The target was a bacterial acylphosphatase, a small enzyme that hydrolyzes acyl phosphates.

Target sequence: MSAERLRRVHGVVHGFVQGVGFRAYARRQAATCGVSGWVRNRADGAVEFCAEGSVTAVEEYLTAMRRGPGYSEVEQVAVLKDEFIELPSGNGFEIRF

Starting antibody Fv: VH: QVQLQQSDAELVKPGASVKISCKASGYTFTERHMHWVKQKPEQGLEWIGYIYPGDGDTKYNEKFKGKATLTADKSSSTAYMQLNSLTSEDSAVYFCKMGPFGYWGQGTTLTVSS VL: DIVMTQSQKFMSTSLGNRVSVTCKASQNVKNGVAWFQQKPGQSPKTLIYSNSRRRSGVPDRFTGSGSGTDFTLTINNVQSEDLAEYFCQQAYQGPLTFGGGTKLEIK

Backbone model:
């Protein structure tokens, strides 16, 4: 059994974040960090995501979300929920519509 | 409030190198991309590239690869652009700016004169 | 590279008038357009980003509009301090590119 706990974060990225390749960036970063979950564009111009993985992997992913792709301007990452979990809710990382 | 303070104007000879600094305040330096832009009165604005100070990652406009080198010093919250092998074509005002649209520094005038 | 074209190099107007500065992109740039103001001897200042979002501290008489390839900065009730050059920029796709600028004179 792994000694590292699983973590799930539900968050929203505010700023100049749509139309700049953010969702593709978020999926690439999920693969790099080793997290599963999803990302989508919101009608208000924000990008919403969920990320699951080891505590360390999720923290690295949050750092990537605060950065954004080089042509974006991330003003805030609002964490709506941050919790430890016993089992992953799925696998892979998807772009939702 | 965001402020970007650039180093003073430079007068240099062809073939030399120069290092322009951009000291940032009013935000977390390591969490925003720093961009650099060249302005010539008759040729307009050209994007040079960016650096992400948090990890030193850079991206360059192909026109400036080999000409410009972008670095950052996290401890002093200062970004640097080095320009090499200077010619009269490098004479311009150079700006740093925070993010793709960002807040702009005051500009550094570079004059390359024989 | 995406070309940003400002077809009017110079514009002249009077105090209190409404003026529109236009910018055309060579391809669809989504929400990636910003507008800058540069007063003589000064660095650029961001007015509008994401096509229509005003930066904090920018007067509401500045508005941005447009979609696709055609974008407009509108200045209502022109003031004497609006004497400047105005540039558009796209950040949709690298390299970042700028319009050639439009100089606004106030009679």
């Amino acid at each position: 059994m792994s000694a590292e706990r699983l973590r799930r974060v539900h968050g929203v990225v505010h700023g100049f974040v749509q139309g700049v390749g953010f969702r593709a960036y978020a999926r690439r970063q999920a693969a790099t960090c080793g997290v599963s979950g999803w990302v989508r564009n919101r009608a208000d111009g924000a990008v919403e995501f969920c990320a699951e993985g080891s505590v360390t992997a999720v923290e690295e992913y949050l750092t990537a979300m605060r950065r954004g792709p080089g042509y974006s301007e991330v003003e805030q990452v609002a964490v709506l929920k941050d919790e430890f979990i016993e089992l992953p809710s799925g696998n892979g990382f998807e772009i939702r519509f | 409030q965001v402020q970007l303070q650039q180093s003073d104007a430079e007068l240099v000879k062809p073939g030399a190198s120069v290092k322009i600094s951009c000291k940032a305040s009013g935000y977390t330096f390591t969490e925003r991309h720093m961009h650099w832009v060249k302005q010539k009165p008759e040729q307009g604005l050209e994007w040079i590239g960016y650096i992400y100070p948090g990890d030193g990652d850079t991206k360059y406009n192909e026109k400036f690869k080999g000409k410009a080198t972008l670095t950052a010093d996290k401890s002093s919250s200062t970004a640097y652009m080095q320009l090499n092998s200077l010619t009269s074509e490098d004479s311009a005002v150079y700006f740093c700016k925070m993010g793709p649209f960002g807040y702009w520094g005051q500009g550094t005038t570079l004059t390359v004169s024989s | 590279d995406i070309v940003m074209t400002q077809s009017q190099k110079f514009m002249s107007t009077s105090l209190g008038n409404r003026v529109s500065v236009t910018c055309k992109a060579s391809q669809n740039v989504k929400n990636g357009v910003a507008w800058f103001q540069q007063k003589p001897g000064q660095s650029p200042k961001t007015l509008i980003y994401s096509n229509s979002r005003r930066r904090s501290g920018v007067p509401d008489r500045f508005t941005g509009s447009g979609s696709g390839t055609d974008f407009t900065l509108t200045i209502n009730n022109v003031q004497s301090e609006d004497l400047a050059e105005y540039f558009c920029q796209q950040a949709y796709q690298g390299p970042l590119t700028f319009g050639g600028g439009t100089k606004l004179e106030i009679k």

The site comprised the strand and loop from Gly15 to Val20, Asp44 and Gly45, and a stretch running from the helical Arg67 through a loop into the strand bearing Glu73 to Glu75. Heavy- and light-chain residues carry H: and L:, target residues have no prefix, and numbering is sequential along each chain. All structures were modeled, and every statement about binding is a prediction from those models, not a measurement. Each design was made from, and compared with, the best so far, called the parent.

The first design combined H:K59W and L:G32M and was predicted to bind worse. H:Lys59 had only grazed Tyr71, and L:Gly32 had grazed Phe16. The larger side chains may have crowded the interface, but no reliable pose emerged to implicate either.

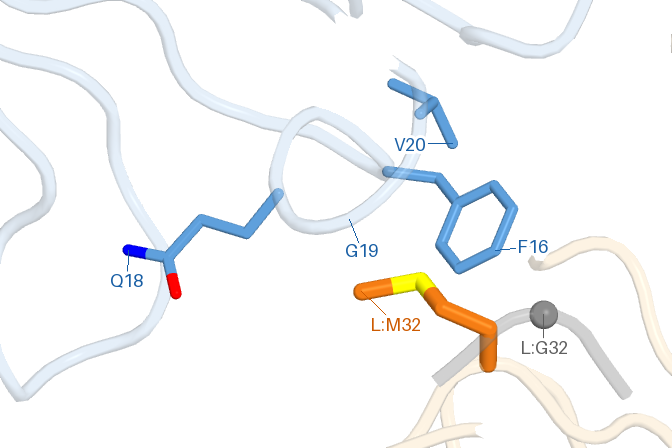
L:G32M near Phe16, Gln18, Gly19 and Val20, with the old side chain gray, the new one orange and target residues blue. These views use one predicted model apiece and draw its polar contacts as dashes; the text counts only contacts that most of the models share.

L:Y92S was computed to be favorable and became the parent. The CDR-L3 tyrosine had rested on Gly19, whereas serine only brushed Gly19 and Val20, and L:Lys30 now packed against Gly19. The ring was evidently dispensable, although the contacts did not clearly explain the gain.

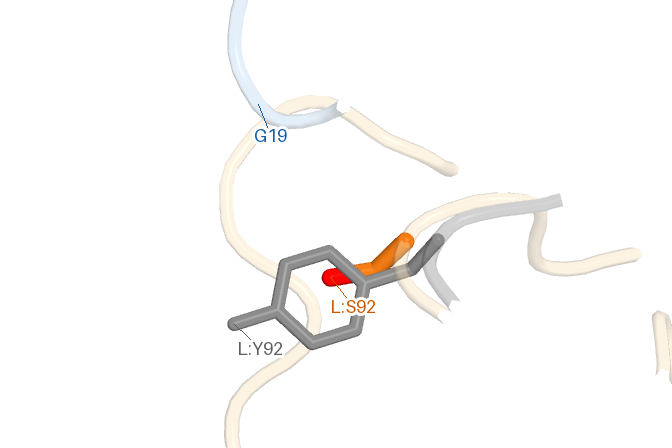
L:Y92S beside Gly19.

Together, L:R55H and L:G94N were expected to reduce affinity sharply. L:Arg55 had lain at the margin of Glu73, and L:Gly94 at that of Tyr71. Losing a positive charge near the glutamate or restricting a flexible loop could have been responsible, but the complex could not be modeled with confidence.

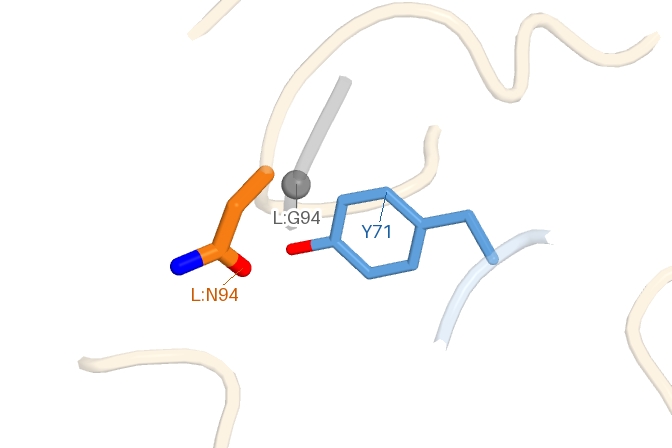
L:G94N near Tyr71.

The pair H:R32V and H:K59W was predicted to bind far more weakly and gave no dependable pose. Valine's side chain could not supply the hydrogen bond that H:Arg32 had made to the Val74 backbone. Tryptophan at H:59 had now appeared in two unfavorable designs, though never alone.

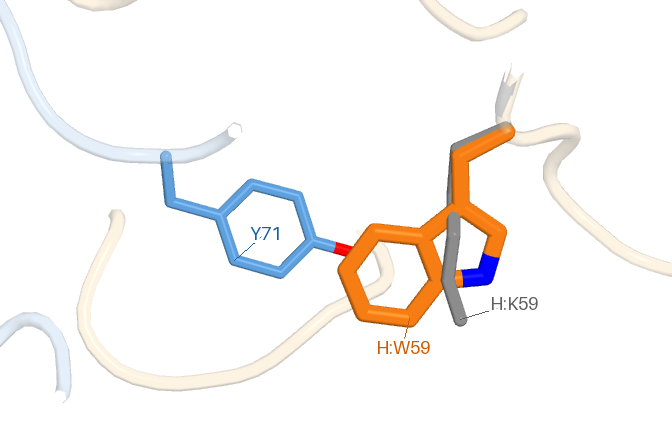
H:K59W near Tyr71, with the variant laid onto the parent's pose.

H:P100A left predicted binding essentially unchanged. The CDR-H3 proline had packed against Phe16, Tyr71, Ser72 and Glu73, while alanine only skimmed the last three, and L:Lys30 left Gly19. New hydrogen bonds may have compensated: H:His35 to the Gly70 backbone, the H:Phe101 backbone to Glu73, and L:Asn31 to Gln18. The parent was retained.

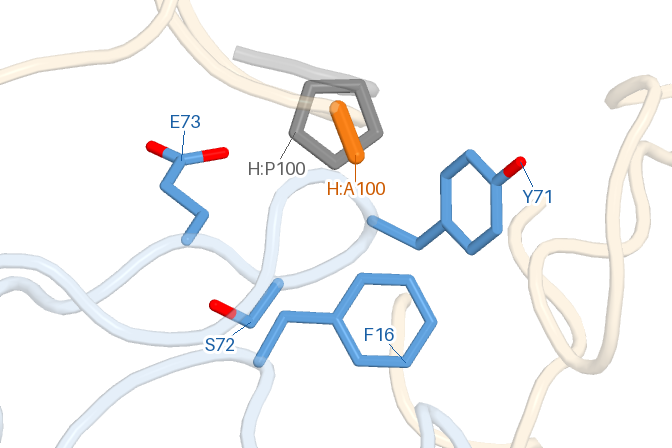
H:P100A among Phe16, Tyr71, Ser72 and Glu73.

H:D57Y was inferior by the score. The CDR-H2 aspartate had formed a salt bridge with Arg67, whereas tyrosine made only a glancing contact with Arg28. H:His35 gained a bond to Gly70, but H:Pro100 lost its packing on Phe16 and Glu73, and L:Lys30 left Gly19. Giving up a polar partner of Arg67 probably contributed.

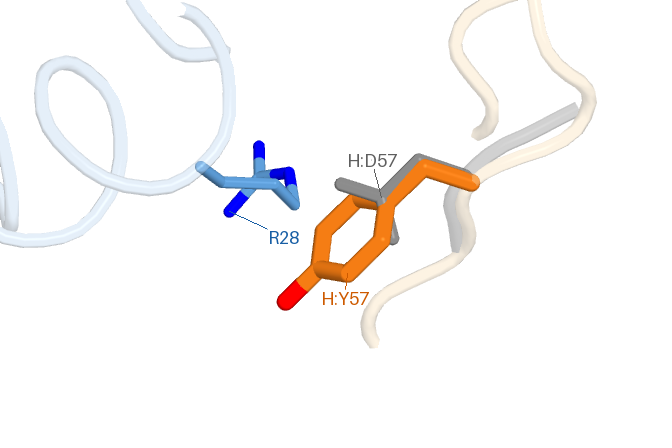
H:D57Y near Arg28, with the parent laid onto the new pose.

Combining H:R32Y with H:P100R was computed to be strongly unfavorable. The design replaced the arginine bonded to Val74 and put a long, charged side chain where proline had fitted against Phe16 and Tyr71. With no credible pose, their effects could not be separated.

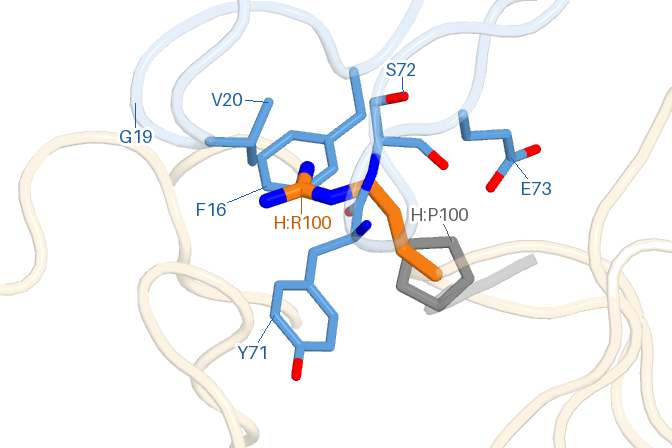
H:P100R near Phe16, Tyr71, Ser72 and Glu73, with the variant laid onto the parent's pose.

With H:Y52V, the antibody was predicted to bind worse. Valine still packed on Arg67, but the salt bridges from H:Asp55 and H:Asp57 disappeared, as did the contact of H:Pro100 with Phe16. CDR-H1 instead gained contacts with Arg66 and the Gly68 backbone. A flat aromatic ring may have been needed to hold Arg67 toward the aspartates.

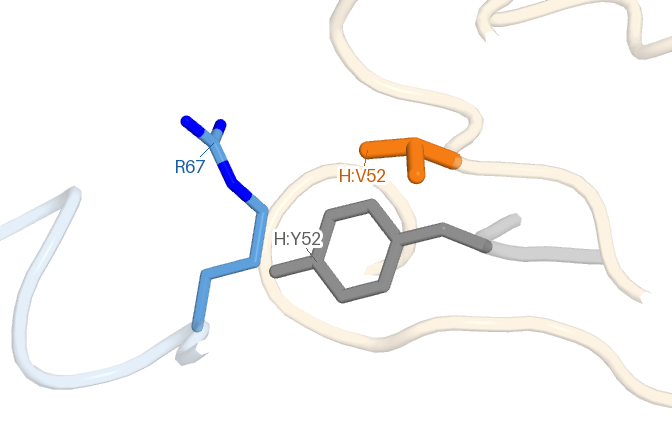
H:Y52V against Arg67.

H:F101M was expected to enhance affinity and was carried forward. Phenylalanine had packed only on Phe16. Methionine kept that contact, also lay against Glu73, and hydrogen-bonded to it through the backbone. H:His35 bonded to the Gly70 backbone and L:Asn31 engaged Gln18, while L:Lys30 left Gly19. The flexible side chain plausibly let CDR-H3 settle closer while preserving hydrophobic contact.

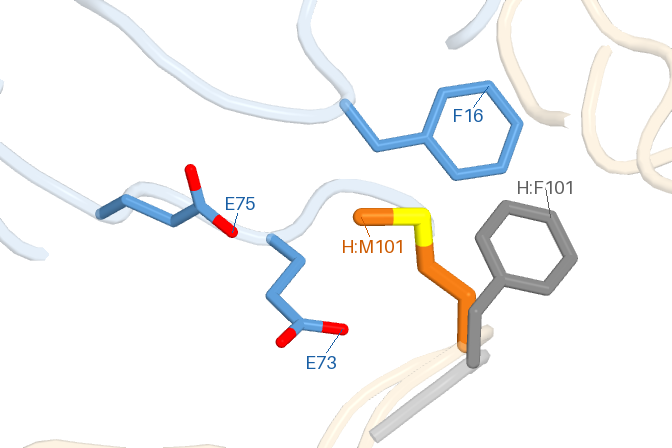
H:F101M near Phe16, Glu73 and Glu75.

H:Y52F made no appreciable difference to the score and was not adopted. Phenylalanine packed on Arg67 as tyrosine had, and L:Tyr49 gained contact with Gly15. Set beside the valine result, this suggested that the ring mattered and the hydroxyl did not.

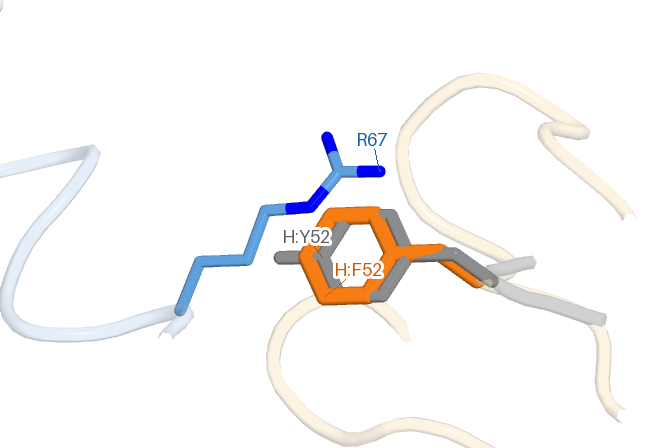
H:Y52F against Arg67.

For H:R32I, the prediction was weaker binding. Isoleucine lost the hydrogen bond to the Val74 backbone and scarcely reached Glu73, and a salt bridge between L:Arg55 and Glu73 in the parent also vanished. Tested alone, this mutation supported a need for a long hydrogen-bond donor beside the acidic strand.

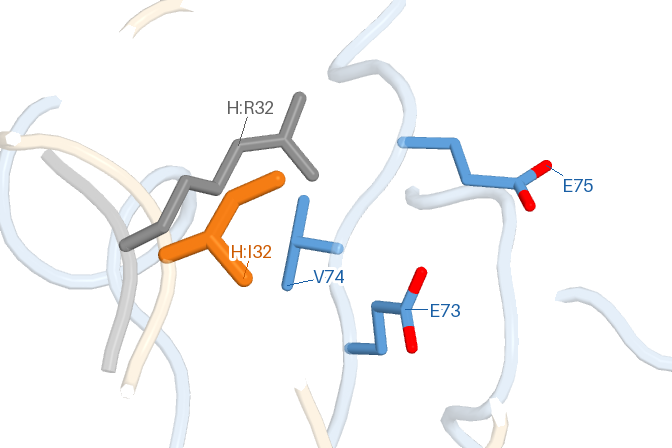
H:R32I near Glu73, Val74 and Glu75.

A design carrying L:S50K and L:L96M was predicted to bind much worse. L:Ser50 had sat at the edge of Phe16 and Gln18, and L:Leu96 had packed on Tyr71. Lysine might have crowded the former site or methionine fitted the latter poorly, but the pose was too uncertain to tell.

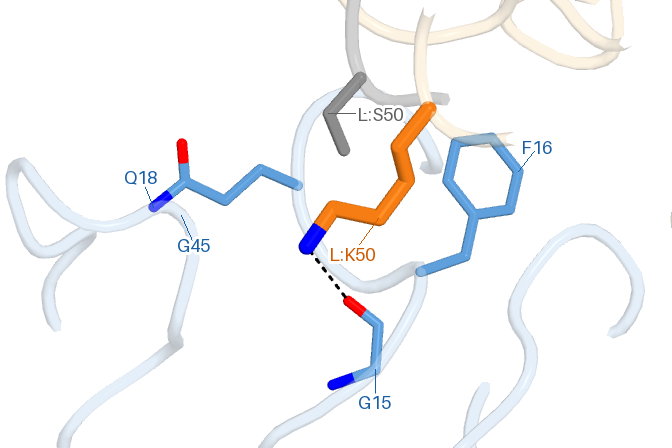
L:S50K near Gly15, Phe16, Gln18 and Gly45.

H:Y52F together with H:G99Q was superior by the score, giving a new parent. H:Phe52 kept the Arg67 contact, and glutamine packed against Glu73, which glycine had hardly reached. L:Tyr49 gained Gly15, although H:Pro100 lost Phe16 and the L:Arg55 salt bridge to Glu73 broke. Because H:Y52F alone had been neutral on the same parent, the gain probably came from glutamine filling space beside Glu73.

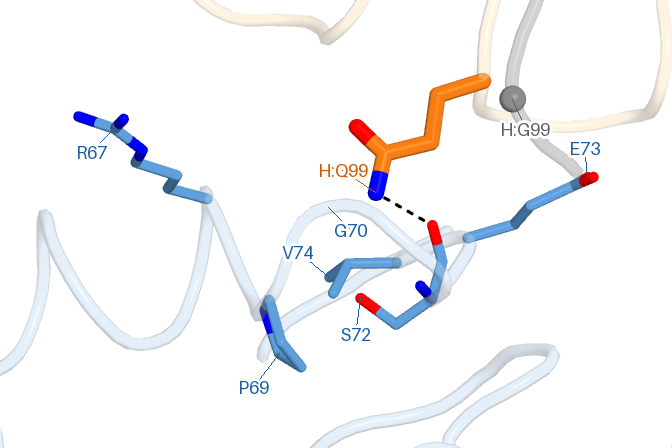
H:G99Q near Arg67, Pro69, Gly70, Ser72, Glu73 and Val74.

L:Q93K was computed to be neutral and was not kept. Glutamine and lysine both lay just at the fringe of Tyr71, consistent with a peripheral position that tolerated added charge.

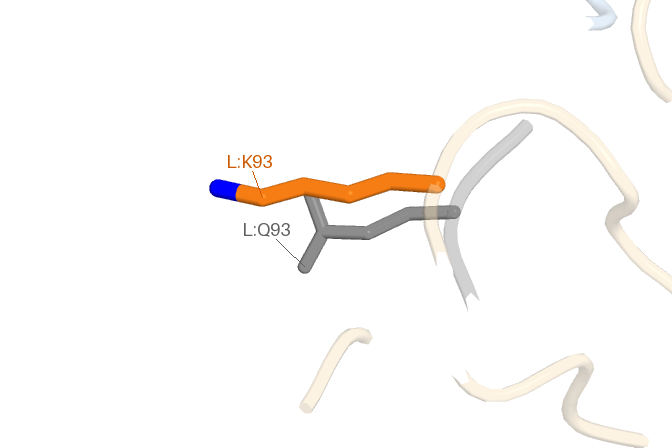
L:Q93K, with no target residue close enough to be drawn.

Introduced into the current parent, H:P100A was predicted to bind more tightly and was adopted. Proline here had only brushed Glu73 and Val74, whereas alanine packed on Phe16 and Tyr71. The same mutation had earlier been neutral, when proline already contacted both rings. With H:Gln99 and H:Met101 on either side, releasing proline's backbone constraint may have let the loop return to them.

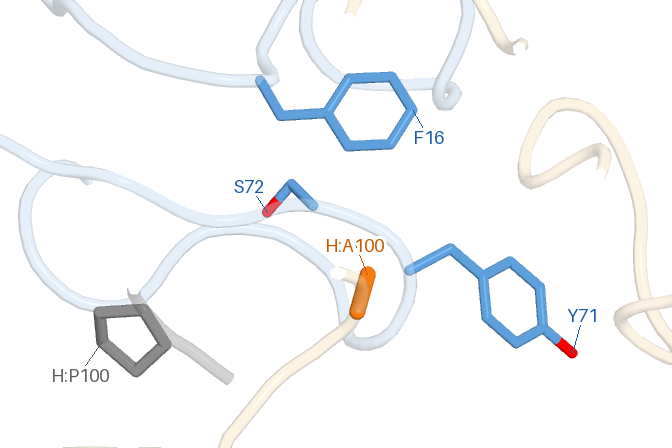
H:P100A near Phe16, Tyr71 and Ser72, with the parent laid onto the new pose.

Predicted affinity held about level with H:D57Q, so aspartate stayed. Glutamine replaced the salt bridge to Arg67 with a hydrogen bond. Unlike tyrosine, it remained engaged with the arginine, suggesting that a polar partner sufficed while H:Asp55 supplied a negative charge nearby.

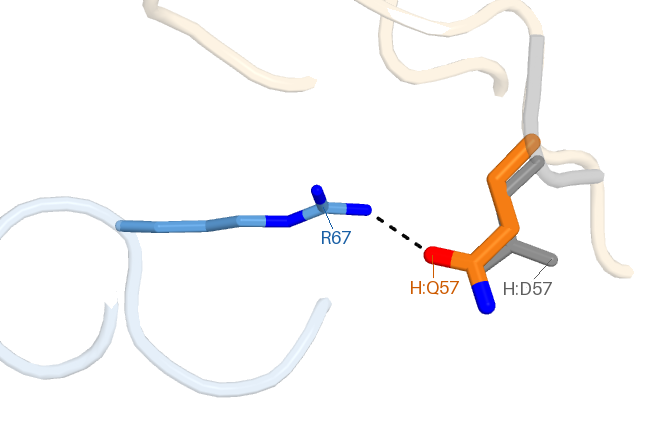
H:D57Q beside Arg67.

The reversion L:S92Y scored about the same as the parent and was not retained. Tyrosine restored packing on Gly19, where serine had made only slight contact with Gly19 and Val20. Serine's earlier advantage therefore seemed to depend on the rest of the interface.

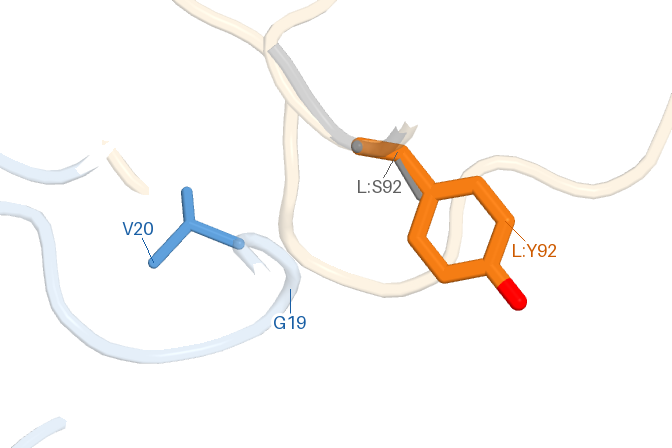
L:S92Y beside Gly19 and Val20.

H:G102L was expected to reduce affinity. The glycine backbone had hydrogen-bonded to Glu73. Leucine packed against that residue instead, and H:Met101 lost its own packing there. The added bulk probably displaced the glutamate from the CDR-H3 backbone, trading a polar bond for a poorly matched hydrophobic contact.

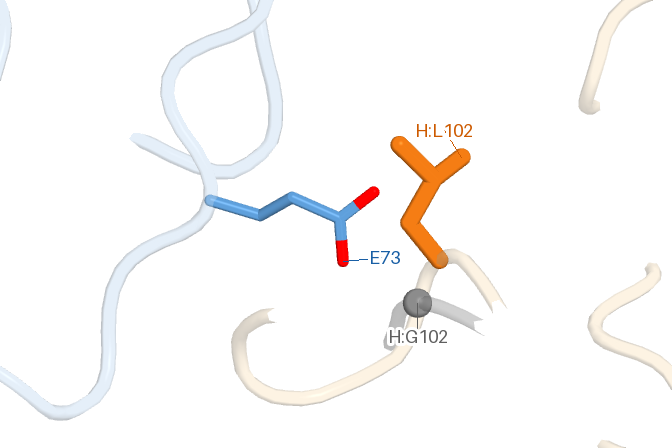
H:G102L beside Glu73.

The best design carried H:Y52F, H:G99Q, H:P100A, H:F101M and L:Y92S. It was predicted to bind far better than the starting antibody, with moderate confidence in the modeled interface.

Final sequence: VH: QVQLQQSDAELVKPGASVKISCKASGYTFTERHMHWVKQKPEQGLEWIGYIFPGDGDTKYNEKFKGKATLTADKSSSTAYMQLNSLTSEDSAVYFCKMQAMGYWGQGTTLTVSS VL: DIVMTQSQKFMSTSLGNRVSVTCKASQNVKNGVAWFQQKPGQSPKTLIYSNSRRRSGVPDRFTGSGSGTDFTLTINNVQSEDLAEYFCQQASQGPLTFGGGTKLEIK

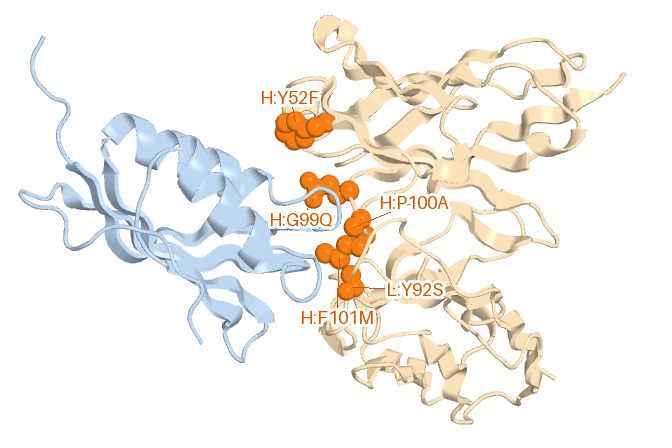
The final complex, with the target pale blue, the antibody pale orange and side chains that differ from the start as orange spheres.

Overall, the predictions favored a CDR-H3 fitted closely to Phe16, Tyr71 and Glu73: glutamine at H:99, a small alanine at H:100 once its neighbors had changed, flexible methionine at H:101, and glycine at H:102, with the last two offering backbone hydrogen bonds to Glu73. Arg67 was best served by an aromatic ring at H:52 and polar partners, namely H:Asp55 and either aspartate or glutamine at H:57. H:Arg32 was favored for reaching the Val74 backbone.

In the final model, H:Trp47, H:Tyr50, H:Lys59 and L:Leu96 enclosed Tyr71, while L:Tyr49 and L:Ala91 packed on Phe16. H:His35 bonded to Gly70, L:Asn31 to Gln18, L:Arg53 to Asp44 and L:Arg55 to Glu73, although none of these supporting positions was tested alone. L:92 and L:93 appeared tolerant. The predictions argued against isoleucine at H:32, valine at H:52, tyrosine at H:57 and leucine at H:102 and, less certainly because they came in pairs, against larger side chains at H:59, H:100, L:32, L:50 and L:94.